Client: A tyrosine on one of the target's loops sits between a glycine and a lysine, with antibody residues gathered around it. The target is a thioredoxin family protein from a Clostridiaceae bacterium, possibly just one domain.

Its sequence: MKKTVKVEVCACTRCSMVGSMEIAQDILLLQSKLDEEGELKYDIELSHISRSDLNKEGYKSPIVFVNDEMFTAADSSTIMDAIVRASKAE

The starting antibody Fv: VH: QVQLVESGGGVVQPGRSLRLSCAASGFSLSNYAMHWVRQAPGKGLEWVAVMWVDPSKKDYVDSVKGRFTISRDNSKNTLYLQMNRLRAEDTAVYYCARDPYNVVIVRDDDLDDQDDVWGQGTTVTVSS VL: DIQMTQSPSSLSASVGDRVTITCRASQGVDQYYGWYQQKPGKAPKRLIYADDNLDSGVPSRFSGSGSGTEFTLTISSVQPEDFVTYYCLQRFSPPLTFGGGTKVEIK

Backbone model:
């Protein structure tokens, strides 16, 4: 079956306050656009997690994982680029 | 062993330029935000600039905006600070420092990648 | 810009004394602040990060506490190697700003 790109968006209070939910929404829009253009060759699995422990350790919110990579101070453009790269990798 | 080594300091006249280098070893520079911090003789620490993980994103202290440019060369694993139109008040020891909080790293419950890492400093003296 | 007002600028203490250094931010900085130690001629060294976390290898006599606007570094029983300079730093938003520093001197 299709290869899966896992995207885990931290929904803890601090991450939500600084835009993690907007990032999640932008991922869904990217997926829809790639699907319409016939460029979506992998499944994108979006889930929400709570990693307030990472914020307590000083990592800058919001926190997003793309597969095994942890992104700090994440924004939509950075995460969408990471997803596109991962969706086209072998 | 993670290390930062600055170079390129020297004595220059006002209005001249210098380029500082910060060579990184033991980690990939592109995975961390990187900072320049300076300290004038007998004075406190002053943050100067950051190169974020996204290389299109940079910030500077107001006193150096338009004169200093932070950059990096991933193939050389080296951070730079181009300092133009130098002034006497730019005289300082310049440190590069790794940001352990603004990162892109592999998921790991053991967070050894949060080590505090500074270079030894390089001295810039601007005098006539 | 966020101003960090550190006090006192210097203090005198004897070995074994409790030392308290205070830093006040001009606006809330959440947990995005910390404390650094600097020995003469050396780069700064992180002691406390993200509010009250003690960095690896830092003696337990050091502690941090505070809110989003006022923070303290405490040395419970100052030792000979602690007579150096200390800085607070906010990293909530650029430009990042250090406090003015506190020189701890032997009485």
């Amino acid at each position: 079956m299709k290869k899966t790109v896992k995207v885990e968006v931290c929904a803890c209070t601090r991450c939500s306050m600084v835009g993690s939910m907007e990032i999640a929404q932008d991922i869904l829009l990217l997926q829809s656009k790639l699907d319409e253009e016939g460029e979506l060759k992998y499944d994108i699995e979006l889930s929400h997690i709570s990693r307030s422990d990472l914020n307590k350790e000083g990592y800058k919110s919001p926190i997003v994982f793309v597969n095994d990579e942890m992104f700090t101070a994440a924004d939509s453009s950075t995460i969408m680029d990471a997803i596109v790269r991962a969706s086209k990798a072998e | 062993q993670v290390q930062l080594v600055e170079s390129g300091g020297g004595v220059v006249q006002p209005g001249r330029s210098l380029r500082l280098s910060c060579a990184a070893s033991g980690f990939s520079l592109s995975n961390y935000a990187m900072h320049w911090v300076r300290q004038a003789p007998g004075k406190g620490l002053e943050w100067v600039a950051v190169m974020w993980v996204d290389p299109s994103k940079k910030d500077y202290v107001d006193s150096v905006k338009g004169r200093f440019t932070i950059s990096r060369d991933n193939s050389k694993n080296t951070l730079y600070l181009q300092m133009n139109r130098l002034r006497a008040e730019d005289t300082a020891v310049y440190y590069c420092a790794r940001d352990p909080y603004n990162v892109v790293i592999v998921r790991d419950d053991d967070l050894d990648d949060q080590d505090d890492v500074w270079g030894q400093g390089t001295t810039v003296t601007v005098s006539s | 810009d966020i101003q960090m007002t550190q006090s006192p600028s210097s203090l005198s203490a004897s070995v074994g004394d409790r030392v308290t250094i205070t830093c006040r931010a001009s606006q809330g900085v959440d947990q995005y602040y910390g404390w650094y130690q600097q020995k003469p001629g050396k780069a700064p060294k992180r002691l406390i990060y993200a509010d009250d976390n003690l960095d690896s290898g830092v003696p337990s006599r050091f502690s941090g506490s505070g809110s989003g606007t006022e923070f303290t570094l405490t040395i419970s029983s100052v030792q000979p190697e602690d007579f150096v300079t200390y800085y607070c730093l906010q990293r909530f938003s650029p430009p990042l700003t250090f406090g003015g520093g506190t020189k701890v001197e032997i009485k």

Consultant: Every structure and outcome here is computed; none is measured. Numbering runs sequentially along each chain. That tyrosine is target Y59. VH CDR-H3 pairs backbones with target D68, M70 and T72, while VL meets target R14 and the stretch from N55 to K60. Each design mutates the parent sequence, meaning the best so far, and is compared with it.

Client: For predicted binding, is VH Y101R+I105L+Q114L an upgrade or a downgrade?

Consultant: A large downgrade, with no reliable pose. In the parent, these CDR-H3 residues touch target G58, Y59 and M70, and Q114 hydrogen-bonds to the backbone of target E57. Leucine cannot make that side-chain bond, but any of the mutations could be responsible.

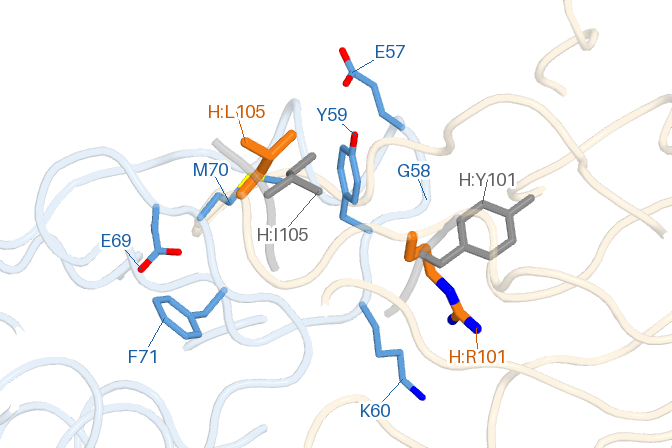
VH Y101R+I105L overlaid on the parent pose near target G58, Y59 and M70, with old side chains gray, new ones orange and target residues blue. In every panel, a dashed line is a polar contact in that particular model; only those that persist from model to model count as bonds in the text.

Client: In what direction, if any, would VH D54E+I105Y+D109Y move binding?

Consultant: Sharply downward in the prediction, which finds no convincing complex. VH D54 only grazes target T78, and VH D109 has no lasting contact. Tyrosine may crowd VH I105's place against target Y59 and M70, though that mutation isn't isolated.

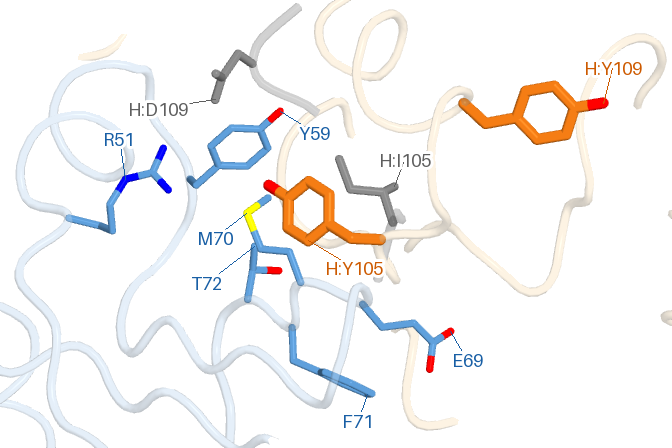
VH I105Y+D109Y overlaid on the parent pose near target Y59 and M70.

Client: Predict the consequence of VH L111F for target engagement.

Consultant: Probably much weaker engagement, with placement uncertain. This CDR-H3 leucine has no steady target contact in the parent, so the contacts don't explain the loss.

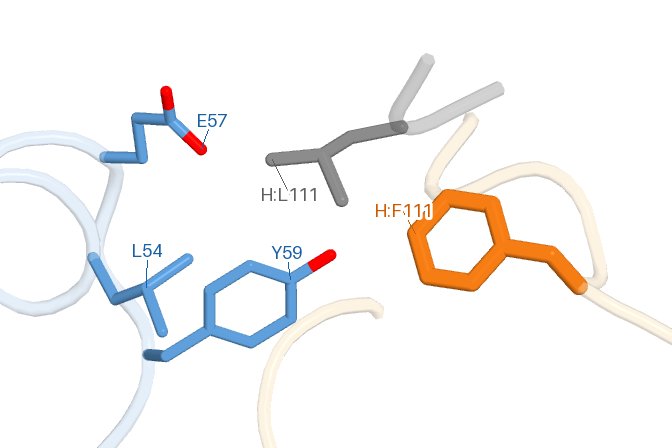
VH L111F overlaid on the parent pose near target L54, E57 and Y59.

Client: Is VH I105D an upgrade or a downgrade?

Consultant: A large predicted downgrade, without a dependable pose. The isoleucine rests against target Y59 and M70 while its backbone bonds to M70. Aspartate presumably puts a charge where nonpolar packing is needed.

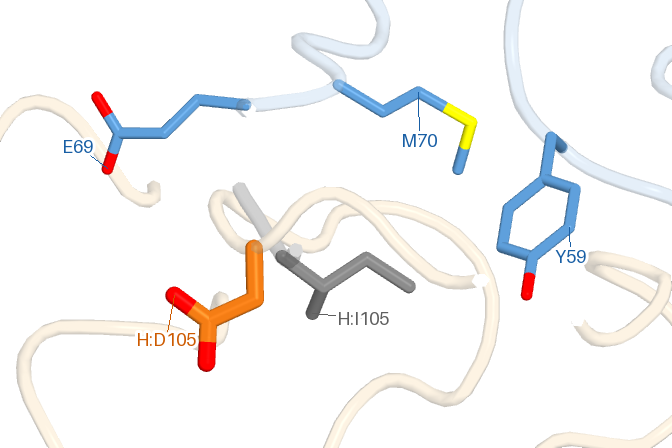
VH I105D overlaid on the parent pose near target Y59, E69 and M70.

Client: Which way would VL Q31N move binding?

Consultant: Upward, as modelled. In CDR-L1, asparagine keeps glutamine's hydrogen bonds to target R14 and the N55 backbone, though it stops packing against R14. A shorter amide may make those bonds with less flexibility to give up. This becomes the parent sequence.

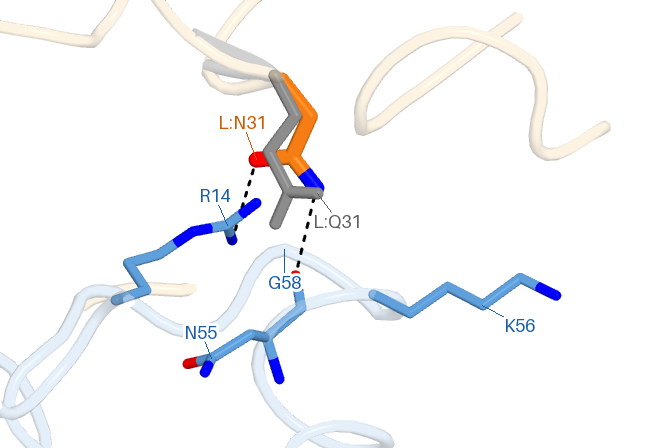
VL Q31N beside target R14 and N55.

Client: Predict the consequence of VH Y101H+V103I with VL D30N.

Consultant: Probably much weaker engagement; no clear binding mode emerges. VH Y101 and V103 lie against target G58 and Y59, respectively, and both bond to T72 through their backbones. VL D30 forms a salt bridge with target R14. Reshaped packing or the lost charge could each contribute.

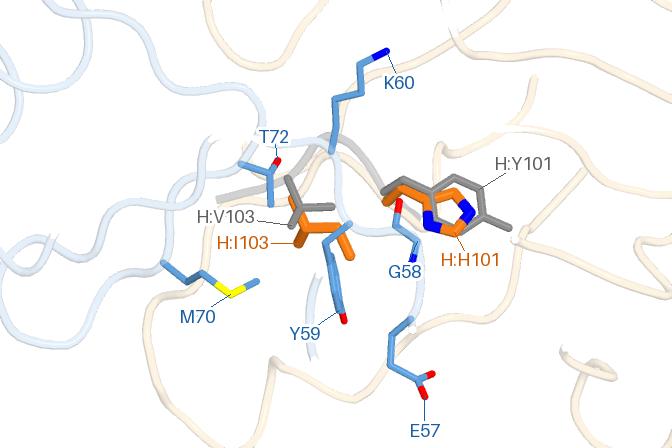
VH Y101H+V103I overlaid on the parent pose near target G58, Y59 and T72.

Client: Is VH D54N+L111Y with VL Y49R an upgrade or a downgrade?

Consultant: A predicted upgrade. In CDR-H2, VH N54 hydrogen-bonds to target D75 and S77, where aspartate merely brushed T78; removing a negative charge near D75 plausibly helps. VH L111, which in this parent touches target M70 and bonds to Y59 through its backbone, gives way to a tyrosine packed against L54 and M70. In the framework, VL R49 replaces tyrosine's hydrogen bond and packing at target E57 with a salt bridge, while VL D30 loses its bridge to target R14. No single mutation can take the credit, and all three enter the parent sequence.

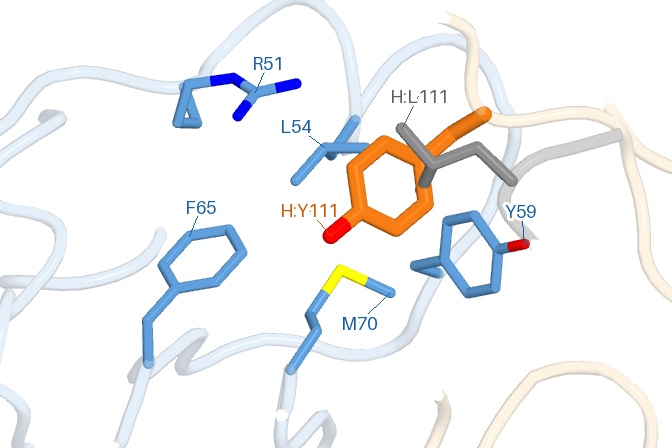
VH L111Y beside target L54, Y59 and M70.

Client: In what direction would VL Y32R move binding?

Consultant: Steeply downward, by prediction, with no settled pose. This CDR-L1 tyrosine lies against target R14 and K60 and hydrogen-bonds to R14 and the S61 backbone. Arginine removes the ring and probably suffers repulsion from both positive neighbors.

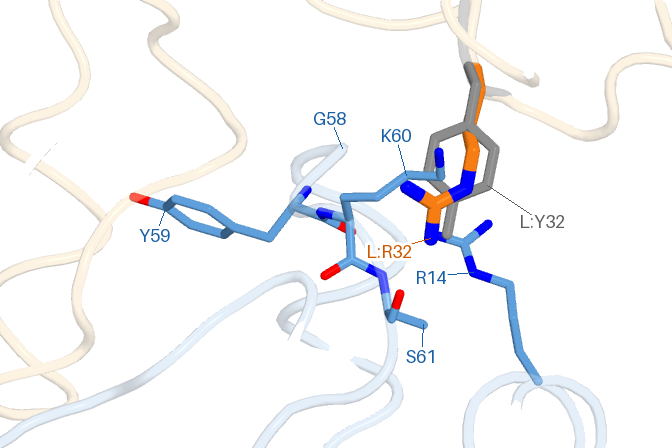
VL Y32R overlaid on the parent pose near target R14, K60 and S61.

Client: Predict the consequence of VL Y32S+A50L+R91H.

Consultant: Probably weaker engagement. VL S32 bonds to target K60 but lacks the ring's packing. VL L50 presses on target E57 and G58, which alanine only skims. VL H91 adds a bond to target K60 and drops arginine's bond to the G58 backbone. Elsewhere, VL N31 loses its hydrogen bonds and VL R49 its salt bridge. VL D30 regains target R14 and CDR-H3 gains some packing, apparently too little to compensate.

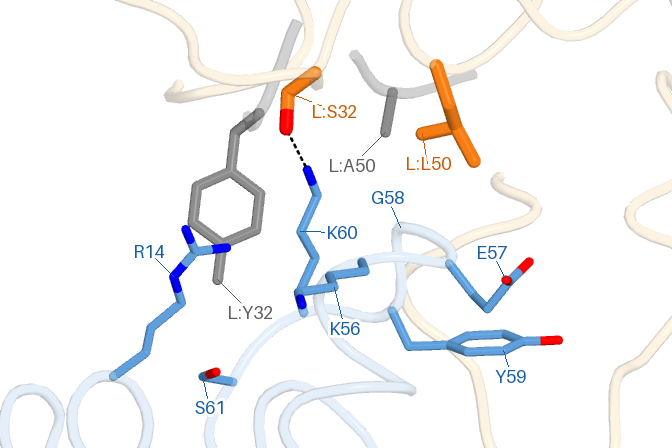
VL Y32S+A50L beside target R14, E57, G58 and K60.

Client: Is VH N54A with VL Y32T+D51S an upgrade or a downgrade?

Consultant: A large computed downgrade, leaving the docking unresolved. Alanine cannot bond to target D75 and S77, and threonine is probably too short to span target R14 and K60. VL D51 hardly reaches target K56. Their separate effects are unknown.

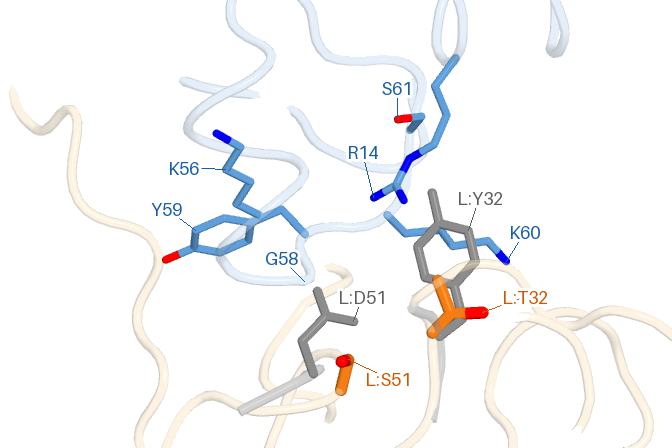
VL Y32T+D51S overlaid on the parent pose near target R14, K56 and K60.

Client: Where would VH Y101L move binding?

Consultant: Far downward in the model, with no trustworthy pose. The tyrosine covers target G58 while its backbone bonds to target K60 and T72. Glycine leaves a flat surface that may suit this ring, and losing that fit could unsettle the backbone bonds.

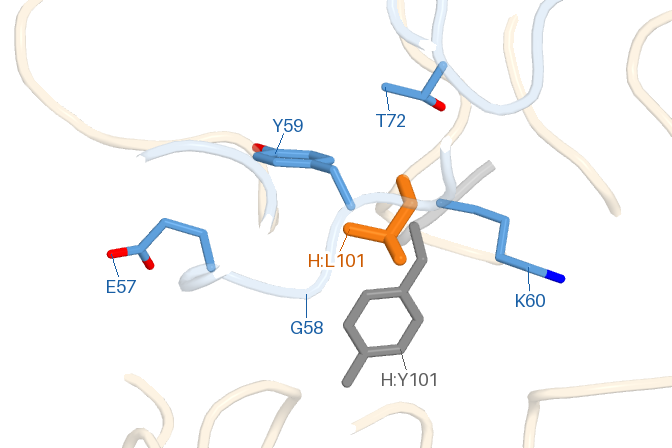
VH Y101L overlaid on the parent pose near target G58, K60 and T72.

Client: Predict the consequence of VH Y111F with VL N31M+Y32D.

Consultant: Probably much weaker engagement, with no credible arrangement. VH 111 loses its hydroxyl near target L54 and M70, VL 31 its hydrogen-bonding amide, and VL 32 its ring. Aspartate might complement target R14 and K60, but any such attraction fails to rescue this combination.

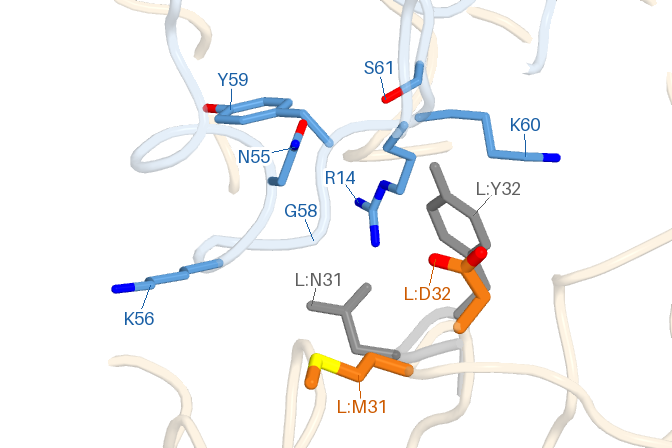
VL Y32D+N31M overlaid on the parent pose near target R14, N55 and K60.

Client: Is VL R91L an upgrade or a downgrade?

Consultant: A large predicted downgrade. In CDR-L3, leucine keeps the backbone bond to target K60 but cannot reproduce arginine's bond to the G58 backbone. VH N54 also loses target D75, VH Y111 loses target M70, and VL Y32 loses target S61. The arginine seems to help seat both chains.

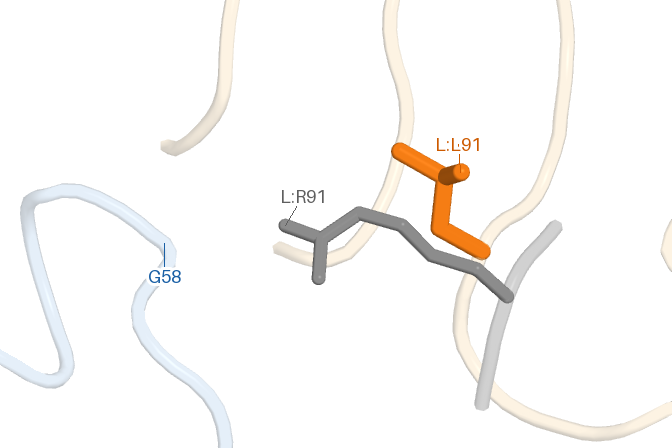
VL R91L beside target G58.

Client: Which way would VH R107E move binding?

Consultant: Strongly downward is the prediction, and no firm pose remains. This CDR-H3 arginine forms a salt bridge with target E8 and lies along F65 and D68. Glutamate would face acidic neighbors, probably turning attraction into repulsion.

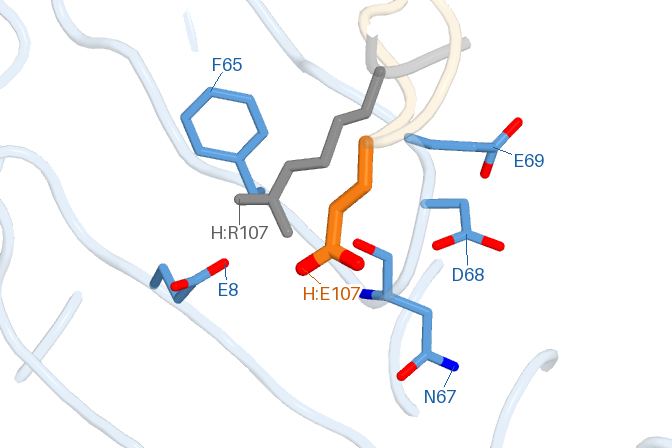
VH R107E overlaid on the parent pose near target E8, F65 and D68.

Client: Predict the consequence of VL D30P+N31H+R49Y.

Consultant: Probably much weaker engagement, with the complex poorly defined. VL D30 now scarcely meets target R14, but proline could distort CDR-L1. Histidine may miss VL N31's bonds to target R14 and N55, and tyrosine gives up the salt bridge to target E57. The blame can't be divided.

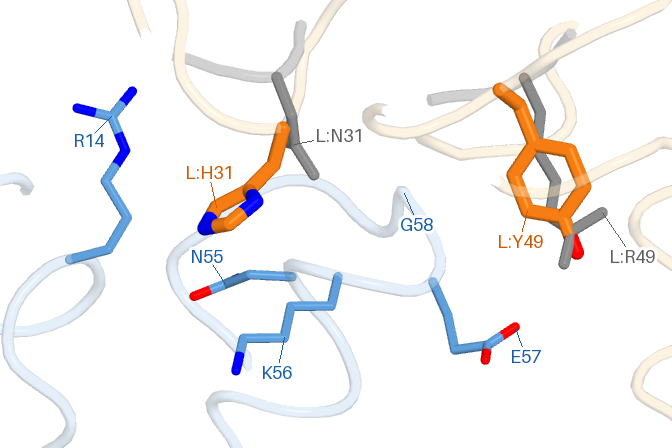
VL N31H+R49Y near target R14, N55 and E57.

Client: Which design comes out best overall?

Consultant: The one carrying VH D54N+L111Y and VL Q31N+Y49R. It is predicted to bind far better than the start, with a confidently modelled interface.

Its sequence: VH: QVQLVESGGGVVQPGRSLRLSCAASGFSLSNYAMHWVRQAPGKGLEWVAVMWVNPSKKDYVDSVKGRFTISRDNSKNTLYLQMNRLRAEDTAVYYCARDPYNVVIVRDDDYDDQDDVWGQGTTVTVSS VL: DIQMTQSPSSLSASVGDRVTITCRASQGVDNYYGWYQQKPGKAPKRLIRADDNLDSGVPSRFSGSGSGTEFTLTISSVQPEDFVTYYCLQRFSPPLTFGGGTKVEIK

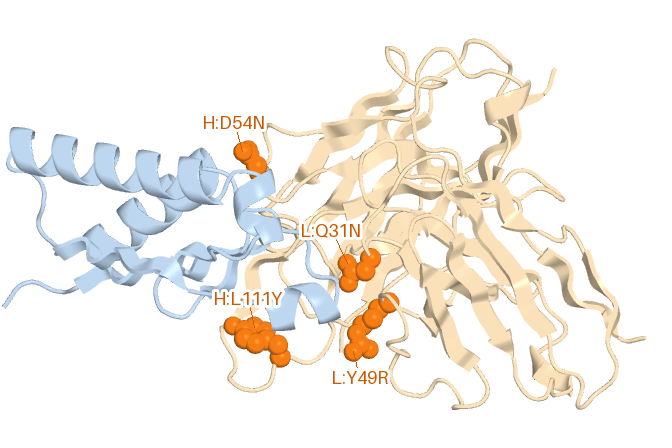
The final complex, target pale blue and binder pale orange, with side chains that differ from the start as orange spheres.

Client: What does this target want from a binder?

Consultant: The predictions favor a CDR-H3 that pairs backbones with target D68, M70 and T72, with tyrosine at VH 101 over target G58, nonpolar isoleucine at VH 105 against target M70, and arginine at VH 107 facing target E8. In VL, they favor a short amide at 31 for target R14 and N55, tyrosine at 32 against target R14 and K60, and arginine at 91 for the target's G58 backbone. VH N54, VH Y111 and VL R49 are favored as a set.

They argue against acids at VH 105 or 107, arginine at VL 32, and leucine at VH 101 or VL 91. Phenylalanine at VH 111 also fares badly, so similar side chains shouldn't be assumed interchangeable.